Biochemist: The target is an HTH domain-containing addiction module from Enterobacterales.

Target sequence: MAVKIAEYEEHNEQFYEFNKALEGMSTGVAALRVLMDQYNLKQTDLKNEIGSRSLVSQILSGKRSLTIDHIRSLSARFNVRCEVFI

Starting minibinder: SNEEEQERILRELRQLAQQTQAAVKAGDRDAAVALTERFKEIYDKNEKNLNKRIRGMAKYLAILVLILMQQLQ

This is the structural model for those sequences.
Amino acid sequence: MAVKIAEYEEHNEQFYEFNKALEGMSTGVAALRVLMDQYNLKQTDLKNEIGSRSLVSQILSGKRSLTIDHIRSLSARFNVRCEVFI
Amino acid sequence: SNEEEQERILRELRQLAQQTQAAVKAGDRDAAVALTERFKEIYDKNEKNLNKRIRGMAKYLAILVLILMQQLQ
């Protein structure tokens, strides 16, 4: 994965959501939010790895946890080790 | 000012993350390890004293560095 550090912008929508949710955010949710920002993904773009937009929203807000199957799918899609989410 | 100092800290962390990415891309393990150690030193020293905006940006970069280092093998 080519990380976009030089294009990292303080005002992009996904960073704003990241910073807003900073308190209480689990490692898995933090990693997922960073990956979504890096790939410019919306919640509807994770149907194959997680499911409905509603389920993704619940995971990002901490109402539901990532399952092992979610983590395996995300790890495969983003070519990162599962430990990133734990 | 305190905010100016925090902006300088963030700029240094951003530079270190960029250098880490370059080292990982080049397969230079020794450089990547040294750069991430320097990143962690600065991050750990300053993290709890950063305002929320700067701390959020620093944490974002820390996660990126973690992701980069997992690709180094």
């Amino acid at each position: 994965m080519a990380v976009k550090i030089a294009e990292y912008e303080e005002h992009n929508e996904q960073f704003y959501e990241f910073n807003k949710a900073l308190e209480g955010m689990s490692t898995g949710v933090a990693a997922l939010r960073v990956l979504m920002d890096q790939y410019n993904l919306k919640q509807t773009d994770l149907k194959n790895e997680i499911g409905s937009r509603s389920l993704v929203s619940q995971i990002l807000s901490g109402k539901r946890s990532l399952t092992i199957d979610h983590i395996r799918s995300l790890s495969a899609r983003f070519n990162v080790r599962c430990e990133v989410f734990i | 000012s305190n905010e100016e100092e925090q902006e300088r800290i963030l700029r240094e962390l951003r530079q270190l993350a960029q250098q880490t990415q370059a080292a990982v891309k080049a397969g230079d393990r020794d450089a990547a390890v040294a750069l991430t150690e320097r990143f962690k030193e600065i991050y750990d020293k300053n993290e709890k004293n950063l305002n929320k905006r700067i701390r959020g940006m620093a944490k974002y970069l820390a996660i990126l560095v973690l992701i980069l280092m997992q690709q180094l093998q």

Structural biologist: However plausible they seem, the structures and binding effects we discuss are all computed, not measured.

Biochemist: What does the first round give, with histidine in place of the binder's Leu61?

Structural biologist: It is predicted to improve binding and becomes the current lead. Leu61, on helix 3, only grazes the target's Ile5, and histidine has no lasting target contact, so the benefit may be indirect. The binder's Lys59 and Gln71 gain hydrogen bonds to the target's Thr27 and Gln38, respectively, while some packing is lost elsewhere.

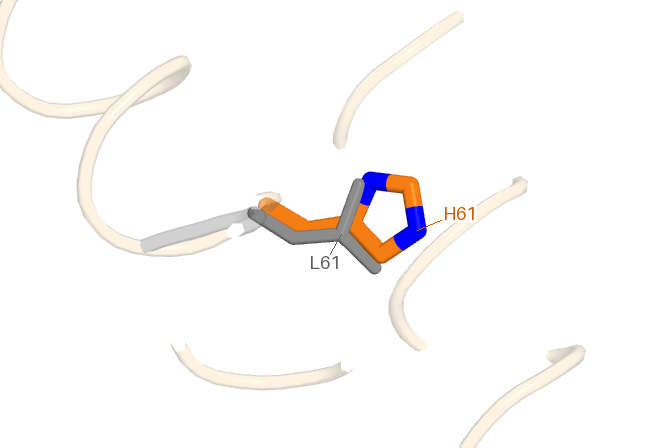
Histidine (orange) in place of the binder's Leu61 (gray), with no target residue, otherwise blue, close enough to draw. The close-ups each come from a single predicted structure, whose polar contacts are dashed; a bond that most other predictions lack is treated as absent in the text.

Biochemist: With His61 kept, what about arginine in place of Gln21, on binder helix 1?

Structural biologist: Predicted binding is about the same, so the current lead stays. Arginine hydrogen-bonds to the target's Gln38, which glutamine only brushes. However, the pose shifts and both hydrogen bonds gained in the previous round disappear, so gains and losses may cancel.

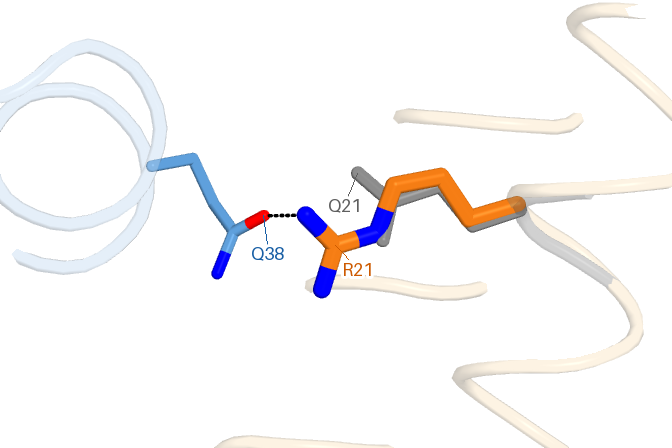
Arginine in place of the binder's Gln21, with the target's Gln38.

Biochemist: And phenylalanine in place of Tyr60, on binder helix 3?

Structural biologist: The modelled interaction gets weaker. Tyrosine rests against the target's Val34 and hydrogen-bonds to its Asp37. In a shifted pose, phenylalanine meets the target's Phe18 and Val34 but has no hydroxyl to offer Asp37. The extra nonpolar contact apparently cannot make up for that bond.

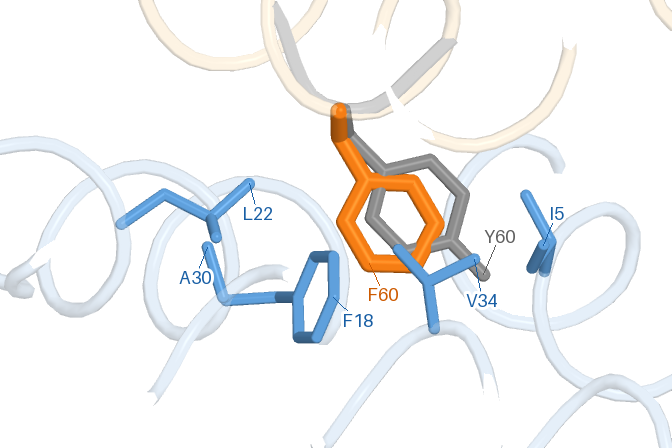
Phenylalanine in place of the binder's Tyr60, with target residues including Phe18 and Val34.

Biochemist: How does phenylalanine fare in place of Leu68, on the same helix?

Structural biologist: That design is less likely to bind, by the model. Leucine hardly reaches the target's Gln38, whereas the larger ring settles against its Val3. The binder moves, and among the contacts lost are Ile67's packing with the target's Val80 and Gln70's bond to the target's Arg81 backbone. Accommodating the ring may cost more than it brings.

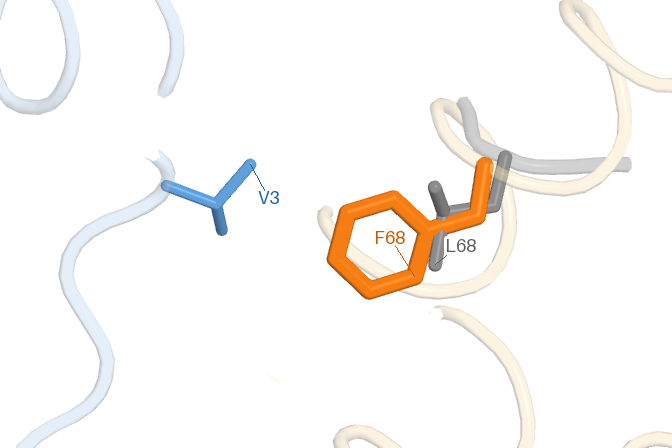
Phenylalanine in place of the binder's Leu68, with the target's Val3.

Biochemist: What happens with threonine in place of the binder's Ile67?

Structural biologist: It is predicted to impair binding severely. From helix 3, isoleucine lies against a hydrophobic patch formed by the target's Val34, Leu35 and Val80. Threonine keeps only Val80 as the pose shifts, and is probably too small and polar to cover that surface.

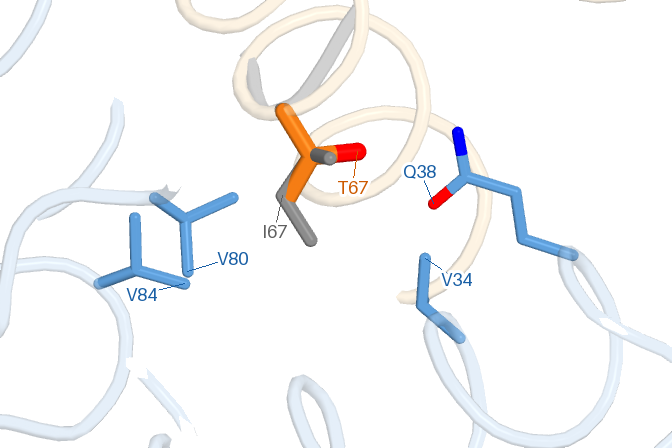
Threonine in place of the binder's Ile67, with the target's Val34, Gln38, Val80 and Val84.

Biochemist: What about asparagine in place of Gln71, near the end of binder helix 3?

Structural biologist: The modelled interaction weakens. Glutamine hydrogen-bonds to the target's Gln38, Tyr39 and Phe78 backbone while leaning on its Val80. Asparagine has the same amide on a chain one carbon shorter, and in the shifted pose it merely skims the target's Asn79. Reach seems to matter here.

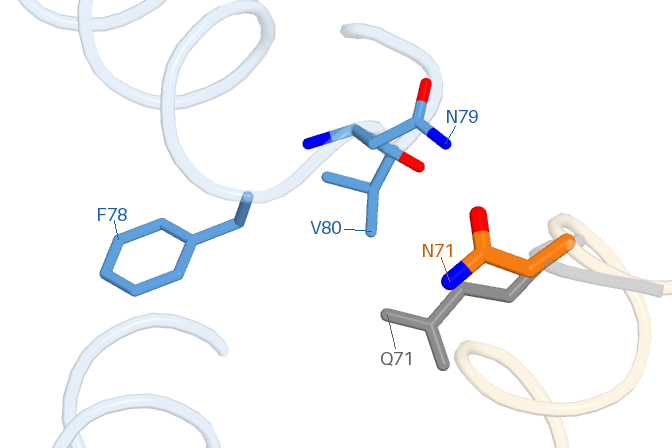
Asparagine in place of the binder's Gln71, with the target's Phe78, Asn79 and Val80.

Biochemist: And serine in place of that same Gln71?

Structural biologist: By the model, this design is far less likely to bind than the current lead. Serine holds no stable contact with the target, presumably being too short to reach glutamine's partners. The binder shifts and its Arg14 gains a salt bridge to the target's Glu9, which apparently does not compensate.

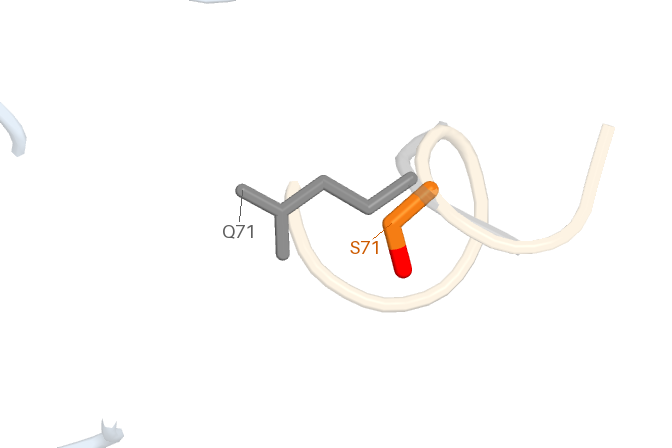
Serine in place of the binder's Gln71, with no target residue near enough to show.

Biochemist: What comes of tyrosine in place of Arg53, on binder helix 3?

Structural biologist: This replacement is predicted to impair binding. Arginine has no persistent target contact in the current lead, and tyrosine only brushes the target's Asn19. The pose shifts and the binder's Lys59 loses its bond to the target's Thr27, but other contacts form, so the cause is unclear.

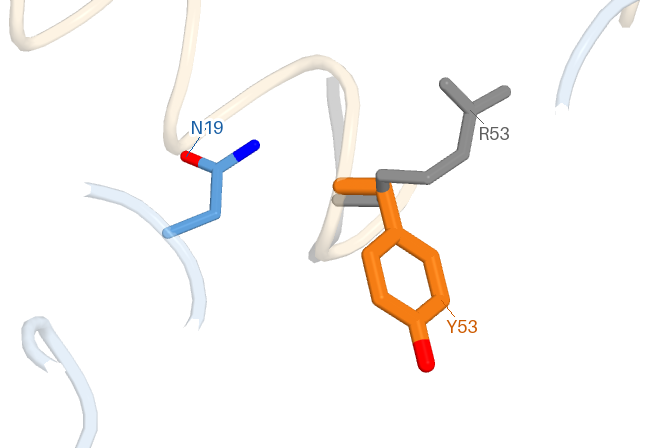
Tyrosine in place of the binder's Arg53, with the target's Asn19.

Biochemist: How about glutamate in place of the binder's Ile67?

Structural biologist: The modelled interaction gets much weaker. No reliable pose emerges, so I cannot describe new contacts. Burying a charge against the target's Val34, Leu35 and Val80 would likely be costly, which fits the threonine result in suggesting that this position needs a hydrophobic side chain.

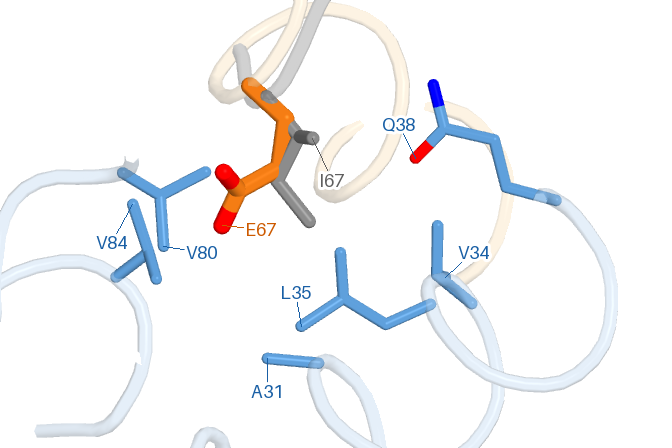
Glutamate in place of the binder's Ile67, overlaid on the current lead's pose, with target residues including Val34, Leu35 and Val80.

Biochemist: What does leucine do in place of the binder's Gln71?

Structural biologist: It is predicted to impair binding greatly. Leucine still touches the target's Val80, but its side chain cannot make glutamine's hydrogen bonds, and the binder adopts a different pose. Those bonds may help set how helix 3 sits on the target.

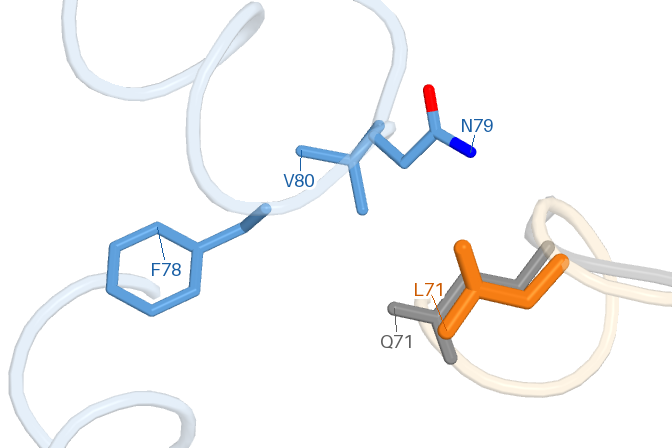
Leucine in place of the binder's Gln71, with the target's Phe78, Asn79 and Val80.

Biochemist: And the round with methionine in place of the binder's Tyr60?

Structural biologist: The model makes that design less likely to bind. Methionine nestles against the target's Leu22, Ala30 and Val34, but the bond to its Asp37 is gone. Phenylalanine shares that loss, which suggests that tyrosine's hydroxyl supplies something nonpolar packing does not.

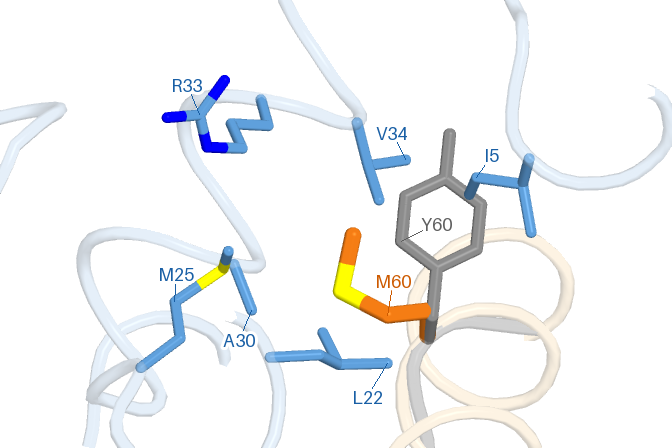
Methionine in place of the binder's Tyr60, with target residues including Leu22, Ala30 and Val34.

Biochemist: What about phenylalanine in place of the binder's Gln71?

Structural biologist: The modelled interaction becomes far weaker. The ring contacts the target's Met1, Val3 and Val80 in a shifted pose, without any of glutamine's hydrogen bonds. Taken together, the replacements here point to a need for both length and polarity, with asparagine, which keeps the amide, doing the least harm.

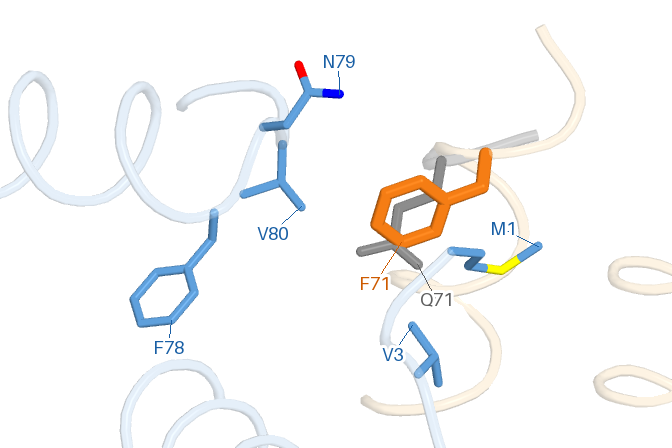
Phenylalanine in place of the binder's Gln71, with target residues including Met1, Val3 and Val80.

Biochemist: How does serine fare in place of the binder's neighbouring Gln70?

Structural biologist: It is predicted to improve binding greatly, and this design becomes the current lead. Glutamine lies against Arg81, in a target loop, and hydrogen-bonds to its backbone. Serine keeps that bond and sits against the target's Val80 instead, so the shorter side chain may let the helix settle more favourably.

As the pose shifts, the binder's Gln21 and Tyr60 gain hydrogen bonds to the target's Gln38, and the binder's Leu64 packs against it. Losses include Gln71's bond to that same target residue. Similar changes around Gln38 appear in designs that fare worse, so they alone do not explain the gain.

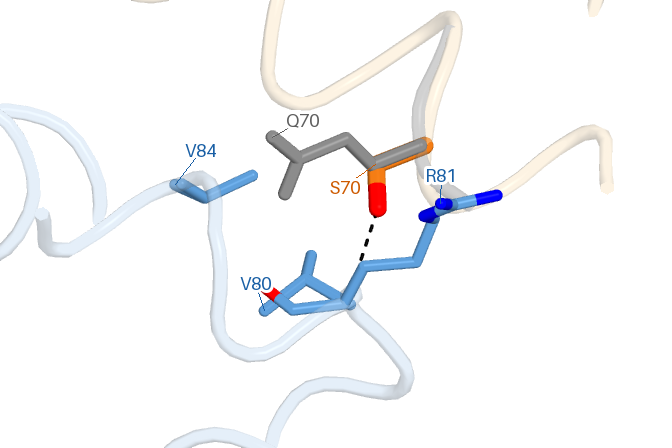
Serine in place of the binder's Gln70, with the target's Val80, Arg81 and Val84.

Biochemist: With His61 and Ser70 carried forward, what does arginine do in place of the binder's Ala31?

Structural biologist: The modelled interaction is essentially unchanged, so alanine stays. Neither side chain makes lasting contact with the target from this spot on helix 2. The pose shifts and the binder's Ile63 picks up the target's Phe18, without evident benefit.

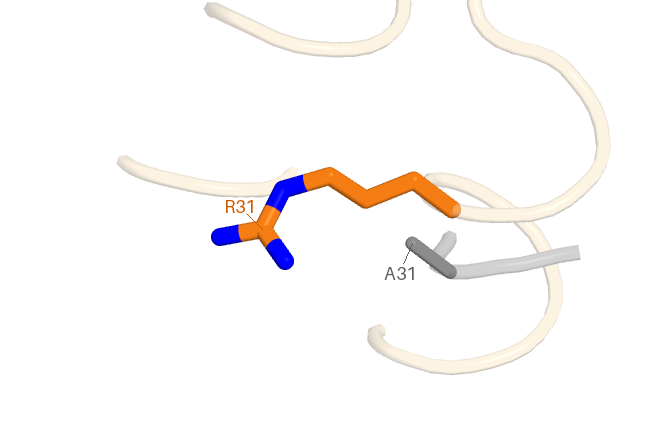
Arginine in place of the binder's Ala31, with no target residue close enough to draw.

Biochemist: And glutamine in place of Met57, on binder helix 3?

Structural biologist: By the model, it is about as likely to bind as the current lead, and is not kept. Although the pose moves, neither residue engages the target consistently, which may be why the added polarity matters little.

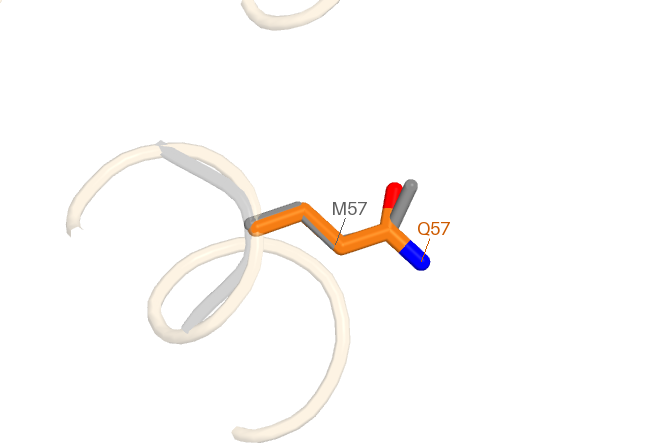
Glutamine in place of the binder's Met57, with no target residue near enough to show.

Biochemist: What does arginine in place of the binder's Gln21 do now that Ser70 is present?

Structural biologist: Predicted binding again stays about level, and glutamine is retained. It already hydrogen-bonds to the target's Gln38 in the current lead, and arginine does the same, so the extra length and charge seem to add nothing.

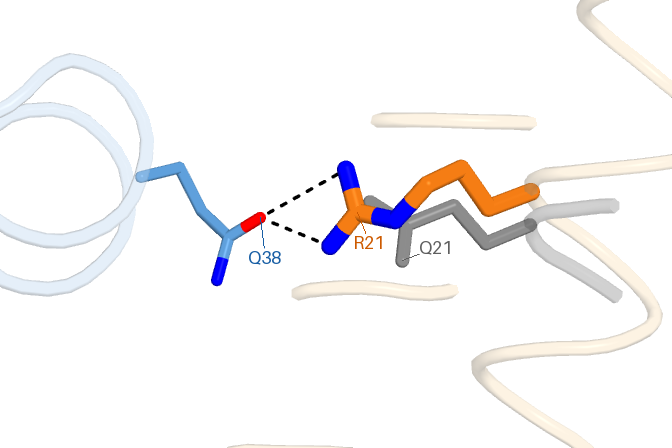
Arginine in place of Gln21 in the Ser70 binder, with the target's Gln38.

Biochemist: Which design comes out best overall?

Structural biologist: The one with histidine in place of Leu61 and serine in place of Gln70. Its modelled interaction is much stronger than the starting design's, and its interface is predicted with confidence.

Final sequence: SNEEEQERILRELRQLAQQTQAAVKAGDRDAAVALTERFKEIYDKNEKNLNKRIRGMAKYHAILVLILMSQLQ

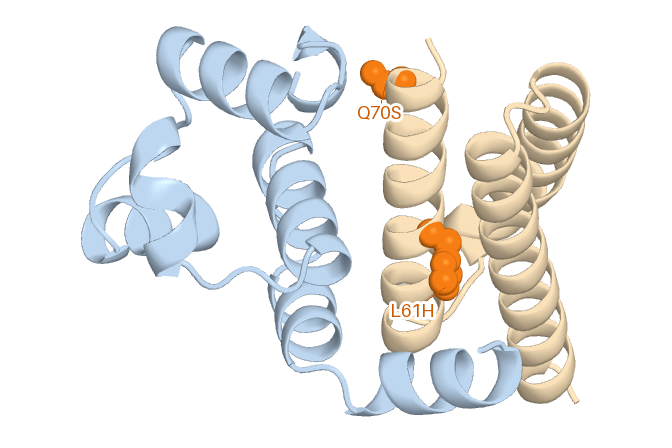
The whole final complex, with the target pale blue, the binder pale orange and the binder's His61 and Ser70 side chains as orange spheres.

Biochemist: So what does this target want from a binder?

Structural biologist: The predictions favour a helix with a hydrophobic middle and well-placed hydrogen bonds on either side. On binder helix 3, Ile63, Leu64 and Ile67 together cover the target's Ala30, Ala31, Val34 and Leu35, while the binder's Arg55 and Lys59 rest on the surface formed by the target's Phe18 and Leu22.

At binder position 60 they favour tyrosine, bonding to the target's Asp37 and Gln38, and at 71 glutamine, reaching the target's Tyr39 and Phe78 backbone. At 70 they prefer the small, polar serine, which bonds to the target's Arg81 backbone. Histidine is preferred to leucine at 61, probably for indirect reasons, and either glutamine or arginine serves at 21.

The predictions argue against a polar or charged residue at 67, a shorter or nonpolar one at 71, losing the tyrosine hydroxyl at 60, and the aromatic replacements tried at 53 and 68. Extra nonpolar contact does not appear to repay the loss of the hydrogen bonds at 60 or 71.